Student: The target is a bacterial four helix bundle protein: MKTFRDLKVWQKAHQLVIGVYKITKKFPSEERFGLTSQIRRSAASIPTNIVEGFKRRSNKEFAYFLNIADSSLEETKYHLILALDLGNINQKEYDELDEICSEIGRMLCGLQAKLKANTVSST

The starting binder is a nanobody, numbered sequentially along its chain: QVQLQESGGGLVQPGGSLRLSCAASGSISSIFAMGWYRQTPGNQRELVATISSRGMTYYADSLKGRFTISRENAENTVYLQMNSLKPEDTAIYYCKYYIPGGDGRIKPYWGQGTQVTVSS

A model of the two together, with the target as the first chain:
Amino acid sequence: MKTFRDLKVWQKAHQLVIGVYKITKKFPSEERFGLTSQIRRSAASIPTNIVEGFKRRSNKEFAYFLNIADSSLEETKYHLILALDLGNINQKEYDELDEICSEIGRMLCGLQAKLKANTVSST
Amino acid sequence: QVQLQESGGGLVQPGGSLRLSCAASGSISSIFAMGWYRQTPGNQRELVATISSRGMTYYADSLKGRFTISRENAENTVYLQMNSLKPEDTAIYYCKYYIPGGDGRIKPYWGQGTQVTVSS
């Protein structure tokens, strides 16, 4: 694996960010500094923390940043629920993005588990 | 199965207060978020307030400052404290829980509803 772009979890997180920007373009202007800003920020934090962790020297530090990415994923899922419940997105748009979130969550969980196993063996 | 039961509704005079509660029972491993909706006849359910497992809250703009959502983590219970009630707050109030499925997808569960009536 040569760069963070080779990480499937990063590729999926990047896809999520693009999707969030697309659906939030049509949000009412009164959400510009509210829900629009909040969901874009939380979604973008996911791939950002994956990249930050990837460049770390130890698996323990990488796992730490993946945990931060997972927290940002949780926040993004909450904002998607709010967007649906407020009528800013429809059920189809929610289902598409929620599926991407679920995939990212499974990938983060698997990667963190793999890093824990390697950390134990390295000590 | 998940069962949700609201309580605390009733008849109250304008300016009065009520505290709604919603308890969840059944096989529940975790709760992602909880919330309250209300519905008047002929209208869609509208969001009143939500609270996430991490304590993030949202309130509908028109209700901010009069209503407070809170949760009791140990008992899978969500509360809605409603103060300074107005006749326009008259509605059926539903609780809603957001529970992760085995695939990681968040599924909604609804309560049966409790009537709140603010007499004019």
């Amino acid at each position: 694996m040569k760069t963070f772009r080779d990480l499937k979890v990063w590729q999926k997180a990047h896809q999520l960010v693009i999707g969030v920007y697309k659906i939030t373009k049509k949000f009412p202007s009164e959400e510009r500094f509210g829900l629009t800003s909040q969901i874009r920020r939380s979604a973008a934090s996911i791939p950002t923390n994956i990249v930050e962790g990837f460049k770390r020297r130890s698996n323990k530090e990488f796992a730490y940043f993946l945990n931060i990415a997972d927290s940002s994923l949780e926040e993004t899922k909450y904002h998607l629920i709010l967007a649906l419940d407020l009528g800013n997105i429809n059920q189809k748009e929610y289902d598409e993005l929620d599926e991407i979130c679920s995939e990212i969550g499974r990938m983060l969980c698997g990667l963190q588990a793999k890093l824990k196993a390697n950390t134990v063996s390295s000590t | 199965q998940v069962q949700l039961q609201e309580s605390g509704g009733g008849l109250v005079q304008p300016g009065g207060s009520l505290r709604l509660s919603c308890a969840a029972s059944g096989s529940i491993s975790s709760i992602f978020a909880m919330g309250w909706y209300r519905q008047t006849p002929g209208n869609q359910r509208e969001l009143v307030a939500t609270i996430s497992s991490r304590g993030m809250t949202y309130y509908a703009d028109s209700l901010k400052g009069r209503f407070t959502i809170s949760r009791e983590n140990a008992e899978n219970t969500v509360y809605l404290q409603m103060n300074s009630l107005k006749p326009e707050d008259t509605a059926i109030y539903y609780c809603k829980y957001y529970i992760p499925g085995g695939d990681g997808r968040i599924k909604p569960y609804w309560g049966q509803g409790t009537q709140v009536t603010v007499s004019s």

Where do they meet?

Tutor: On the target's helices, where Tyr78, Ile81, Leu82 and Leu86 offer nonpolar surface among charged residues such as Glu74, Lys77, Asp85 and Asp98. All structures and binding effects here come from computer models, not measurements. Each candidate changes the binder and is compared with the parent, the best design so far.

Student: What about leucine in place of Phe32, lysine in place of Met56, threonine in place of Tyr58 and leucine in place of Tyr98?

Tutor: The predicted effect is strongly negative. No reliable pose emerges. All four original residues pack against the target, including its Tyr78, Ile81 and Leu82, so lost packing is a plausible cause.

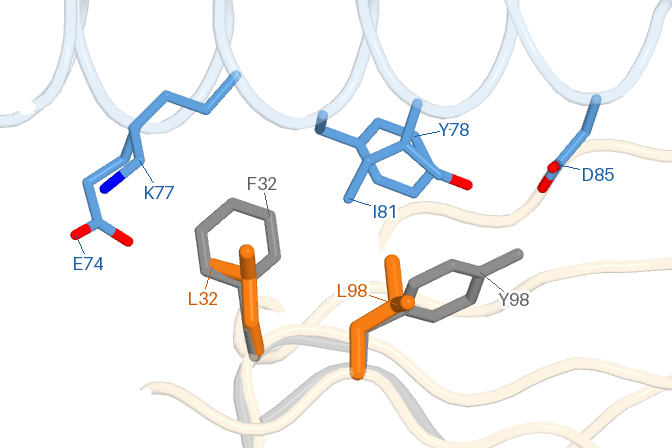
Leucines 32 and 98 are overlaid on the parent's pose near target Glu74, Lys77, Tyr78, Ile81 and Asp85, with old side chains gray, new ones orange and the target blue. Dashes in these pictures mark polar contacts in a single prediction; some don't hold up in repeat predictions, and the text doesn't count them.

Student: And isoleucine in place of Phe32, asparagine in place of Asp103 and threonine in place of Ile106?

Tutor: This has a large positive predicted effect and becomes the parent. In CDR3, Ile106 packed on target Lys77 and Ile81; threonine, with its hydroxyl, instead hydrogen-bonds to Lys77 and Asp98. Asn103 keeps a backbone bond to target Arg106, while Ile32 touches less than phenylalanine did. The new polar bonds may help, but no change is isolated.

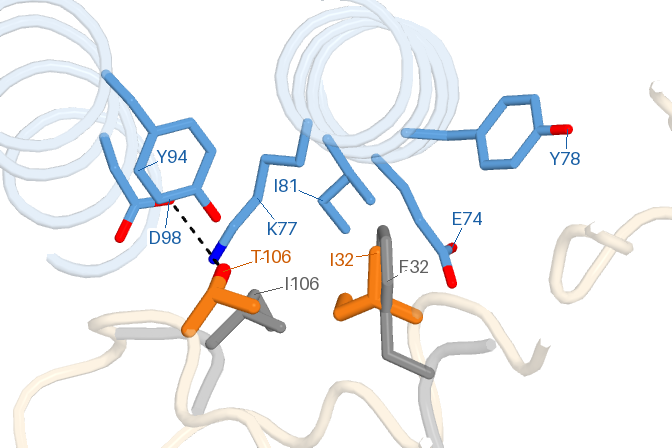
Thr106 and Ile32 appear with target Lys77, Tyr78, Ile81 and Asp98.

Student: Glutamine in place of Asn103?

Tutor: The predicted effect is negative. The bond to target Arg106 survives and backbone bonds to target Ser102 appear, but the binder's Arg105 stops packing on Asp98, Glu99 and Ser102. The longer side chain may shift the loop.

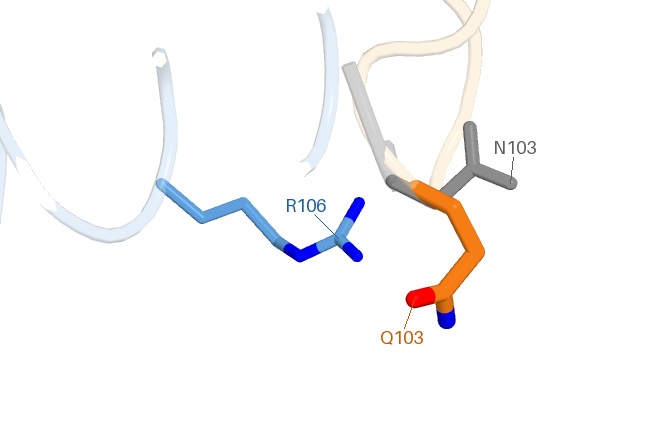
Gln103 is shown with target Arg106.

Student: Isoleucine in place of Ala33, lysine in place of Arg54, glutamate in place of Pro100 and proline in place of Gly102?

Tutor: Together their predicted effect is negative. Ile33 adds target Ile81 to its Tyr78 contact, Lys54 trades a hydrogen bond to Ser71 for a salt bridge to Glu74, and Glu100 pairs with Lys77. However, the binder's Thr106 loses a bond to Asp98. Pro102 makes no steady contact, but its rigidity might distort CDR3.

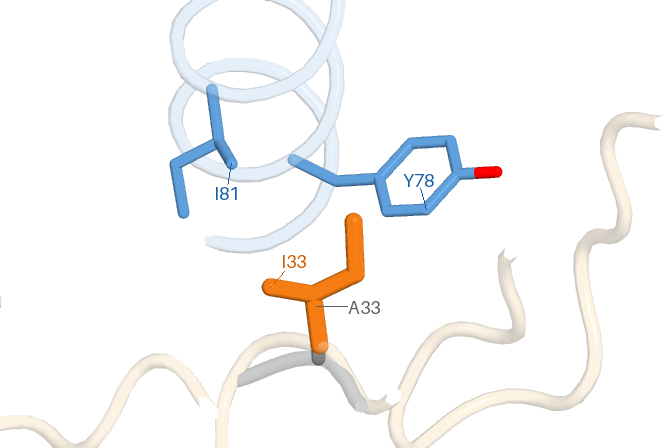
Ile33 is drawn with target Tyr78 and Ile81.

Student: Just lysine in place of Arg54?

Tutor: The predicted effect is neutral, so the parent stays. Arginine's bond to target Ser71 gives way to a glancing contact with Ser71 and Glu74, suggesting that bond matters little.

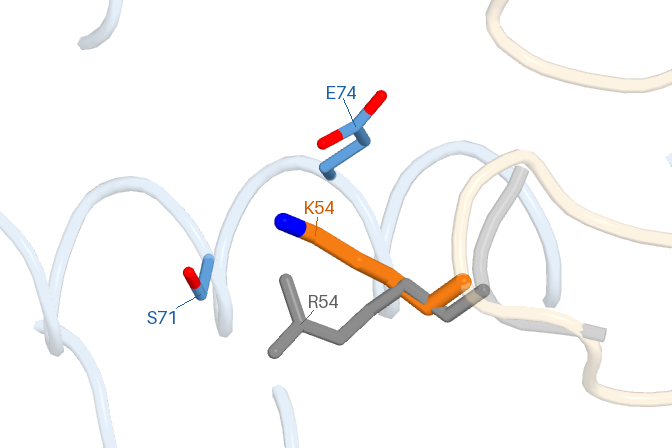
Lys54 appears with target Ser71 and Glu74.

Student: Isoleucine in place of Ala33, lysine in place of Arg54 and serine in place of Met56?

Tutor: Here the prediction is strongly negative. Met56 in CDR2 lay against target Glu75 and Tyr78, whereas little serine only grazes Tyr78. The binder's Thr50 also loses packing, and Thr106 loses hydrogen bonds. Since Lys54 alone is neutral and Ile33 again reaches Ile81, serine is the likeliest cause.

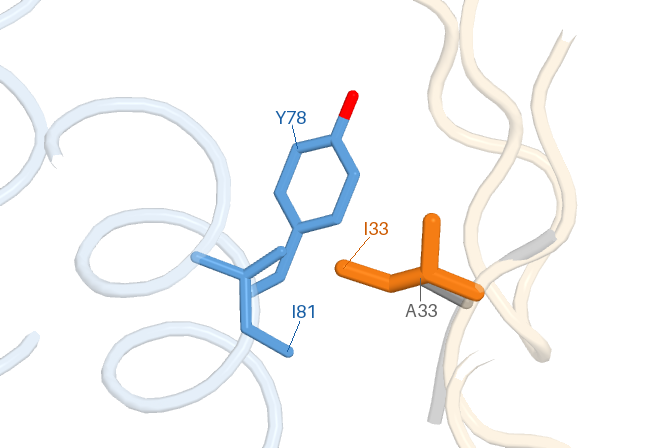
Ile33 is shown beside target Tyr78 and Ile81.

Student: Arginine in place of Ser30, isoleucine in place of Ala33, glycine in place of Tyr98 and glutamine in place of Gly101?

Tutor: The predicted effect is positive, and all four carry forward. Ser30 in CDR1 had no steady contact; arginine reaches the target's acidic Asp70 and Glu74. Gly98 gives up tyrosine's contacts with target Ile81 and Asp85, but Ile33 now packs on Ile81 and the binder's Lys96 pairs with Asp85, perhaps compensating. Gln101 makes no lasting contact.

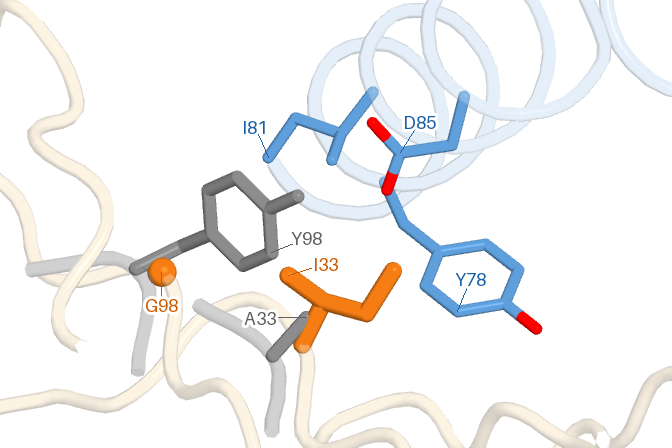
Ile33 and Gly98 are drawn with target Tyr78, Ile81 and Asp85.

Student: Lysine in place of Arg30, proline in place of Thr50 and leucine in place of Arg105?

Tutor: A large negative effect is predicted, with no dependable pose. Leucine cannot replace Arg105's salt bridges to target Asp95, Asp98 and Glu99, and proline lacks the hydroxyl Thr50 offers to Tyr78. Lysine keeps Arg30's charge but has less reach. Any of these could contribute.

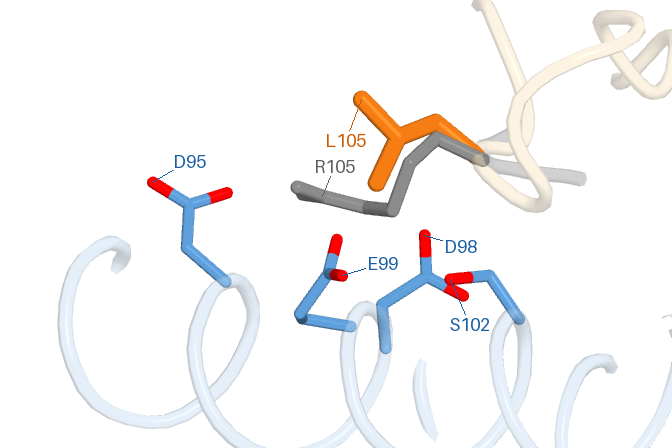
Leu105 is overlaid on the parent's pose by target Asp95, Asp98, Glu99 and Ser102.

Student: Serine in place of Tyr58, lysine in place of Gly104 and proline in place of Thr106?

Tutor: The predicted effect is sharply negative, and the pose is uncertain. Serine removes the ring that covered target Leu82 and Leu86. Gly104 and Thr106 both bonded to target Lys77; lysine could repel it, and proline has neither a hydroxyl nor a backbone NH to donate.

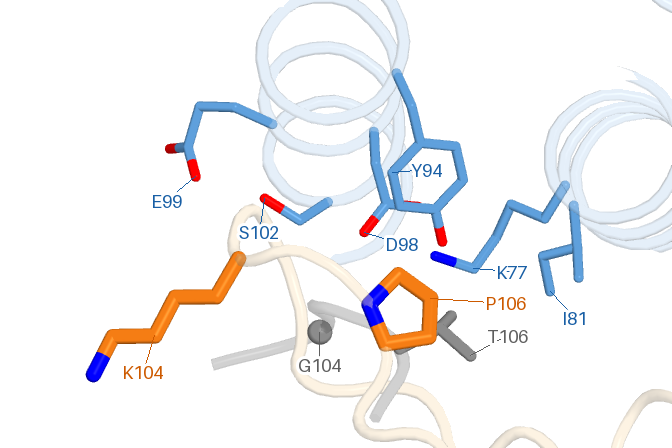
Pro106 and Lys104 are overlaid on the parent's pose near target Lys77, Ile81, Asp98 and Ser102.

Student: Glutamate in place of Pro100, alone?

Tutor: Its predicted effect is positive, giving a new parent. Proline had no steady contact, while glutamate packs against target Lys77 and forms a salt bridge, which probably explains the gain. This change also appeared in an earlier losing candidate, so a group's outcome need not apply to each member.

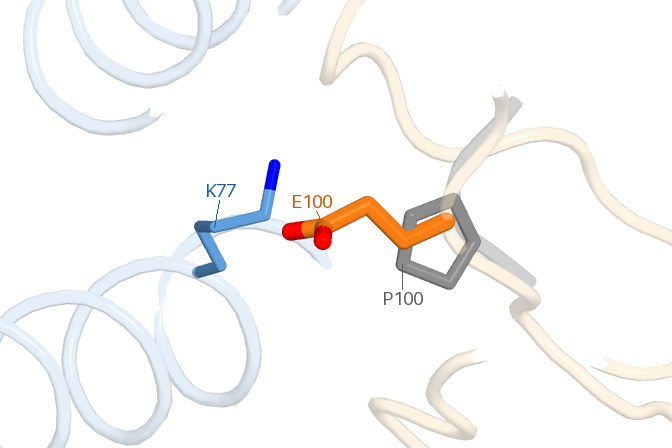
Glu100 is shown with target Lys77.

Student: Tryptophan in place of Ile32, tryptophan in place of Ile51, methionine in place of Ser52 and lysine in place of Arg105?

Tutor: The prediction is heavily negative, without a trustworthy pose. The first three add bulk near target Tyr78 and may crowd it. Lys105 stays positive but lacks arginine's broad guanidinium group for bridging the target's acids.

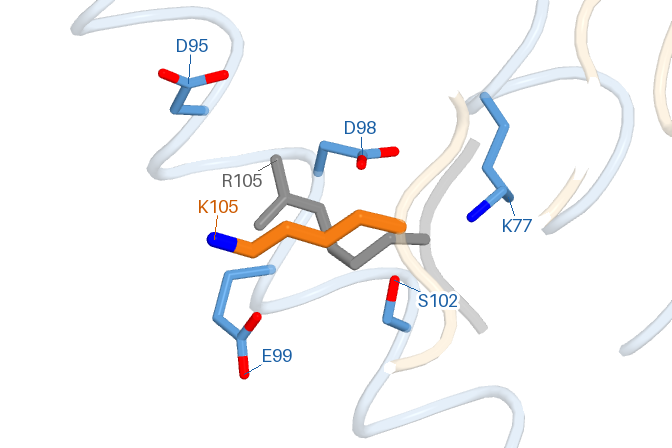
Lys105 appears with target Asp95, Asp98, Glu99 and Ser102.

Student: Arginine in place of Ile33, tyrosine in place of Gly98 and valine in place of Thr106?

Tutor: These have a large negative predicted effect. Arg33 keeps its packing and pairs with target Asp85, but the binder's Lys96 loses that partner. Tyr98 regains target Ile81. Valine cannot make threonine's hydrogen bond to target Lys77, and the binder's Arg30 now lies near that like charge. The disturbed polar pairings may outweigh the gains.

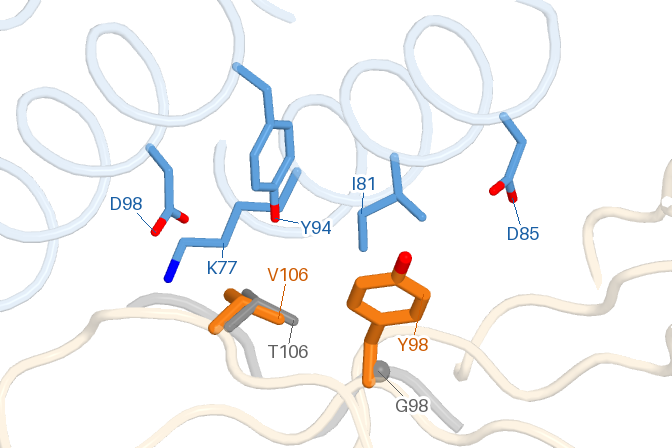
Val106 and Tyr98 are drawn with target Lys77, Ile81, Asp85 and Asp98.

Student: Threonine in place of Ser53, tyrosine in place of Lys96 and serine in place of Gly104?

Tutor: The predicted effect is strongly negative. Thr53 keeps the bond to target Glu74, and Ser104 keeps Lys77 while adding Ser102. Tyr96 turns the Asp85 salt bridge into a hydrogen bond. Lost charge or loop flexibility may matter, but the contacts hardly explain so large a drop.

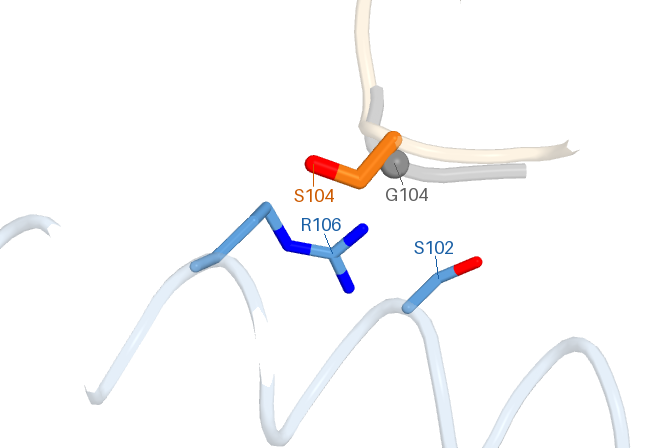
Ser104 is shown with target Ser102 and Arg106.

Student: Tyrosine in place of Ile32, isoleucine in place of Met56 and proline in place of Arg105?

Tutor: The predicted effect is large and negative. Pro105 only brushes target Asp98, forfeiting arginine's salt bridges, probably the main cost. Tyr32 gains target Glu74 but leaves Tyr78 and Ile81, while Ile56 retains Glu75 and Tyr78 but loses His79.

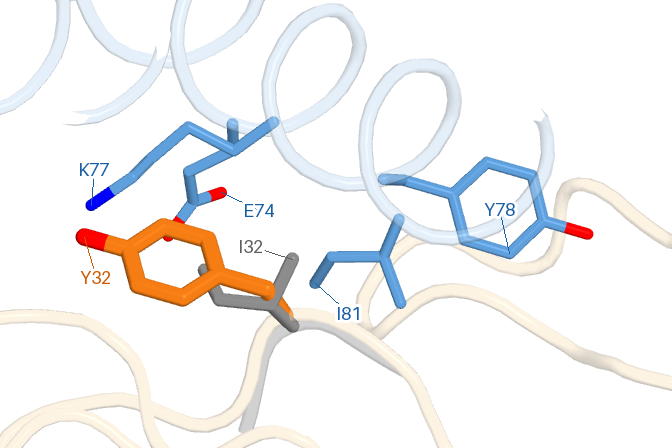
Tyr32 appears with target Glu74, Lys77, Tyr78 and Ile81.

Student: Phenylalanine in place of Ile33?

Tutor: Essentially no effect is predicted, and the parent stays. The ring adds target Leu82 to Tyr78 and Ile81, but the binder's Ile32 loses Ile81 and Glu100 loses its packing on Lys77. These may cancel.

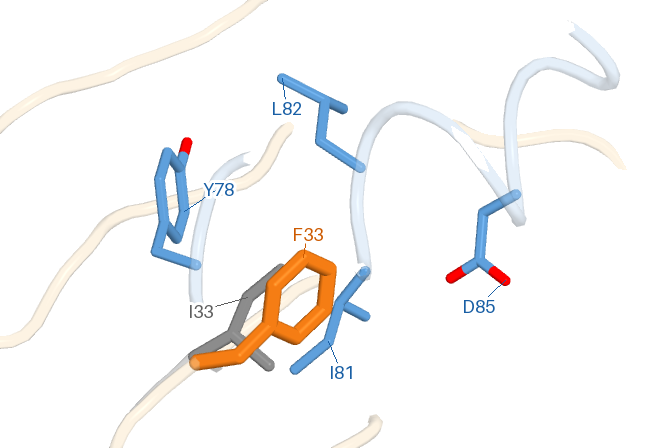
Phe33 is drawn with target Tyr78, Ile81, Leu82 and Asp85.

Student: Arginine in place of Ile31, aspartate in place of Asn103 and asparagine in place of Arg105?

Tutor: The predicted effect is very negative, with no settled pose. Ile31 scarcely met target Glu74, and Asn103 bonded to Arg106 through the backbone. Asn105 removes the positive charge facing the target's acids while Asp103 adds a negative one nearby, a likely mismatch.

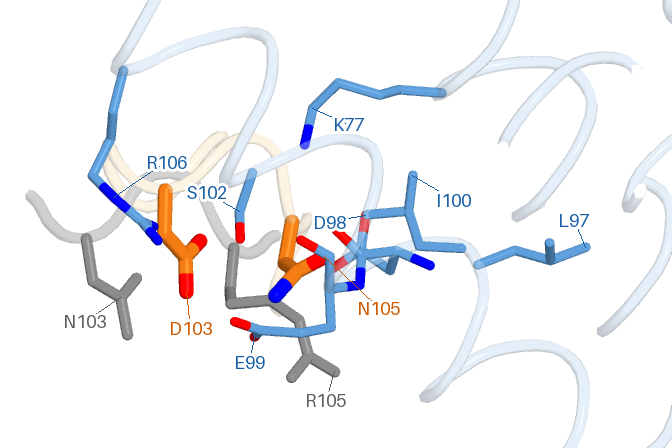
Asn105 and Asp103 are overlaid on the parent's pose near target Asp98, Glu99, Ser102 and Arg106.

Student: Which design comes out best?

Tutor: The parent that gained Glu100: QVQLQESGGGLVQPGGSLRLSCAASGSISRIIIMGWYRQTPGNQRELVATISSRGMTYYADSLKGRFTISRENAENTVYLQMNSLKPEDTAIYYCKYGIEQGNGRTKPYWGQGTQVTVSS

It carries Arg30, Ile32, Ile33, Gly98, Glu100, Gln101, Asn103 and Thr106. Its predicted effect relative to the start is strongly positive, and its modelled interface is confident.

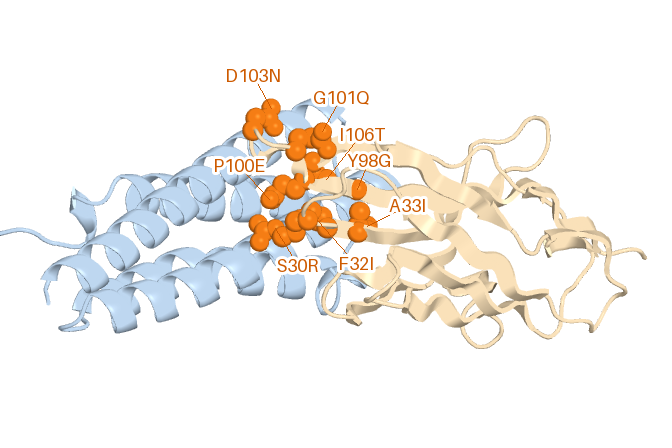
The final complex shows the target in pale blue and the binder in pale orange, with side chains that differ from the start as orange spheres.

Student: So what does this target want?

Tutor: The predictions favor a nonpolar center ringed by matched charges. Binder Ile32, isoleucine or phenylalanine at 33, Met56 and Tyr58 cover the target's Tyr78, Ile81, Leu82 and Leu86, with small Thr50 and Ser52 alongside. Binder Arg30 meets Asp70 and Glu74, Lys96 and Tyr37 meet Asp85, and Arg105 meets Asp95, Asp98 and Glu99. Target Lys77 suits an acid at 100 and a hydroxyl at 106. Position 54 accepts arginine or lysine, while 103 prefers asparagine to glutamine.

The predictions disfavor replacing Arg105, shrinking 56 or 58 to small polar residues, adding bulk around 32 and 52, or altering Gly104 and Thr106. Those warnings come from combined changes, so each is an inference.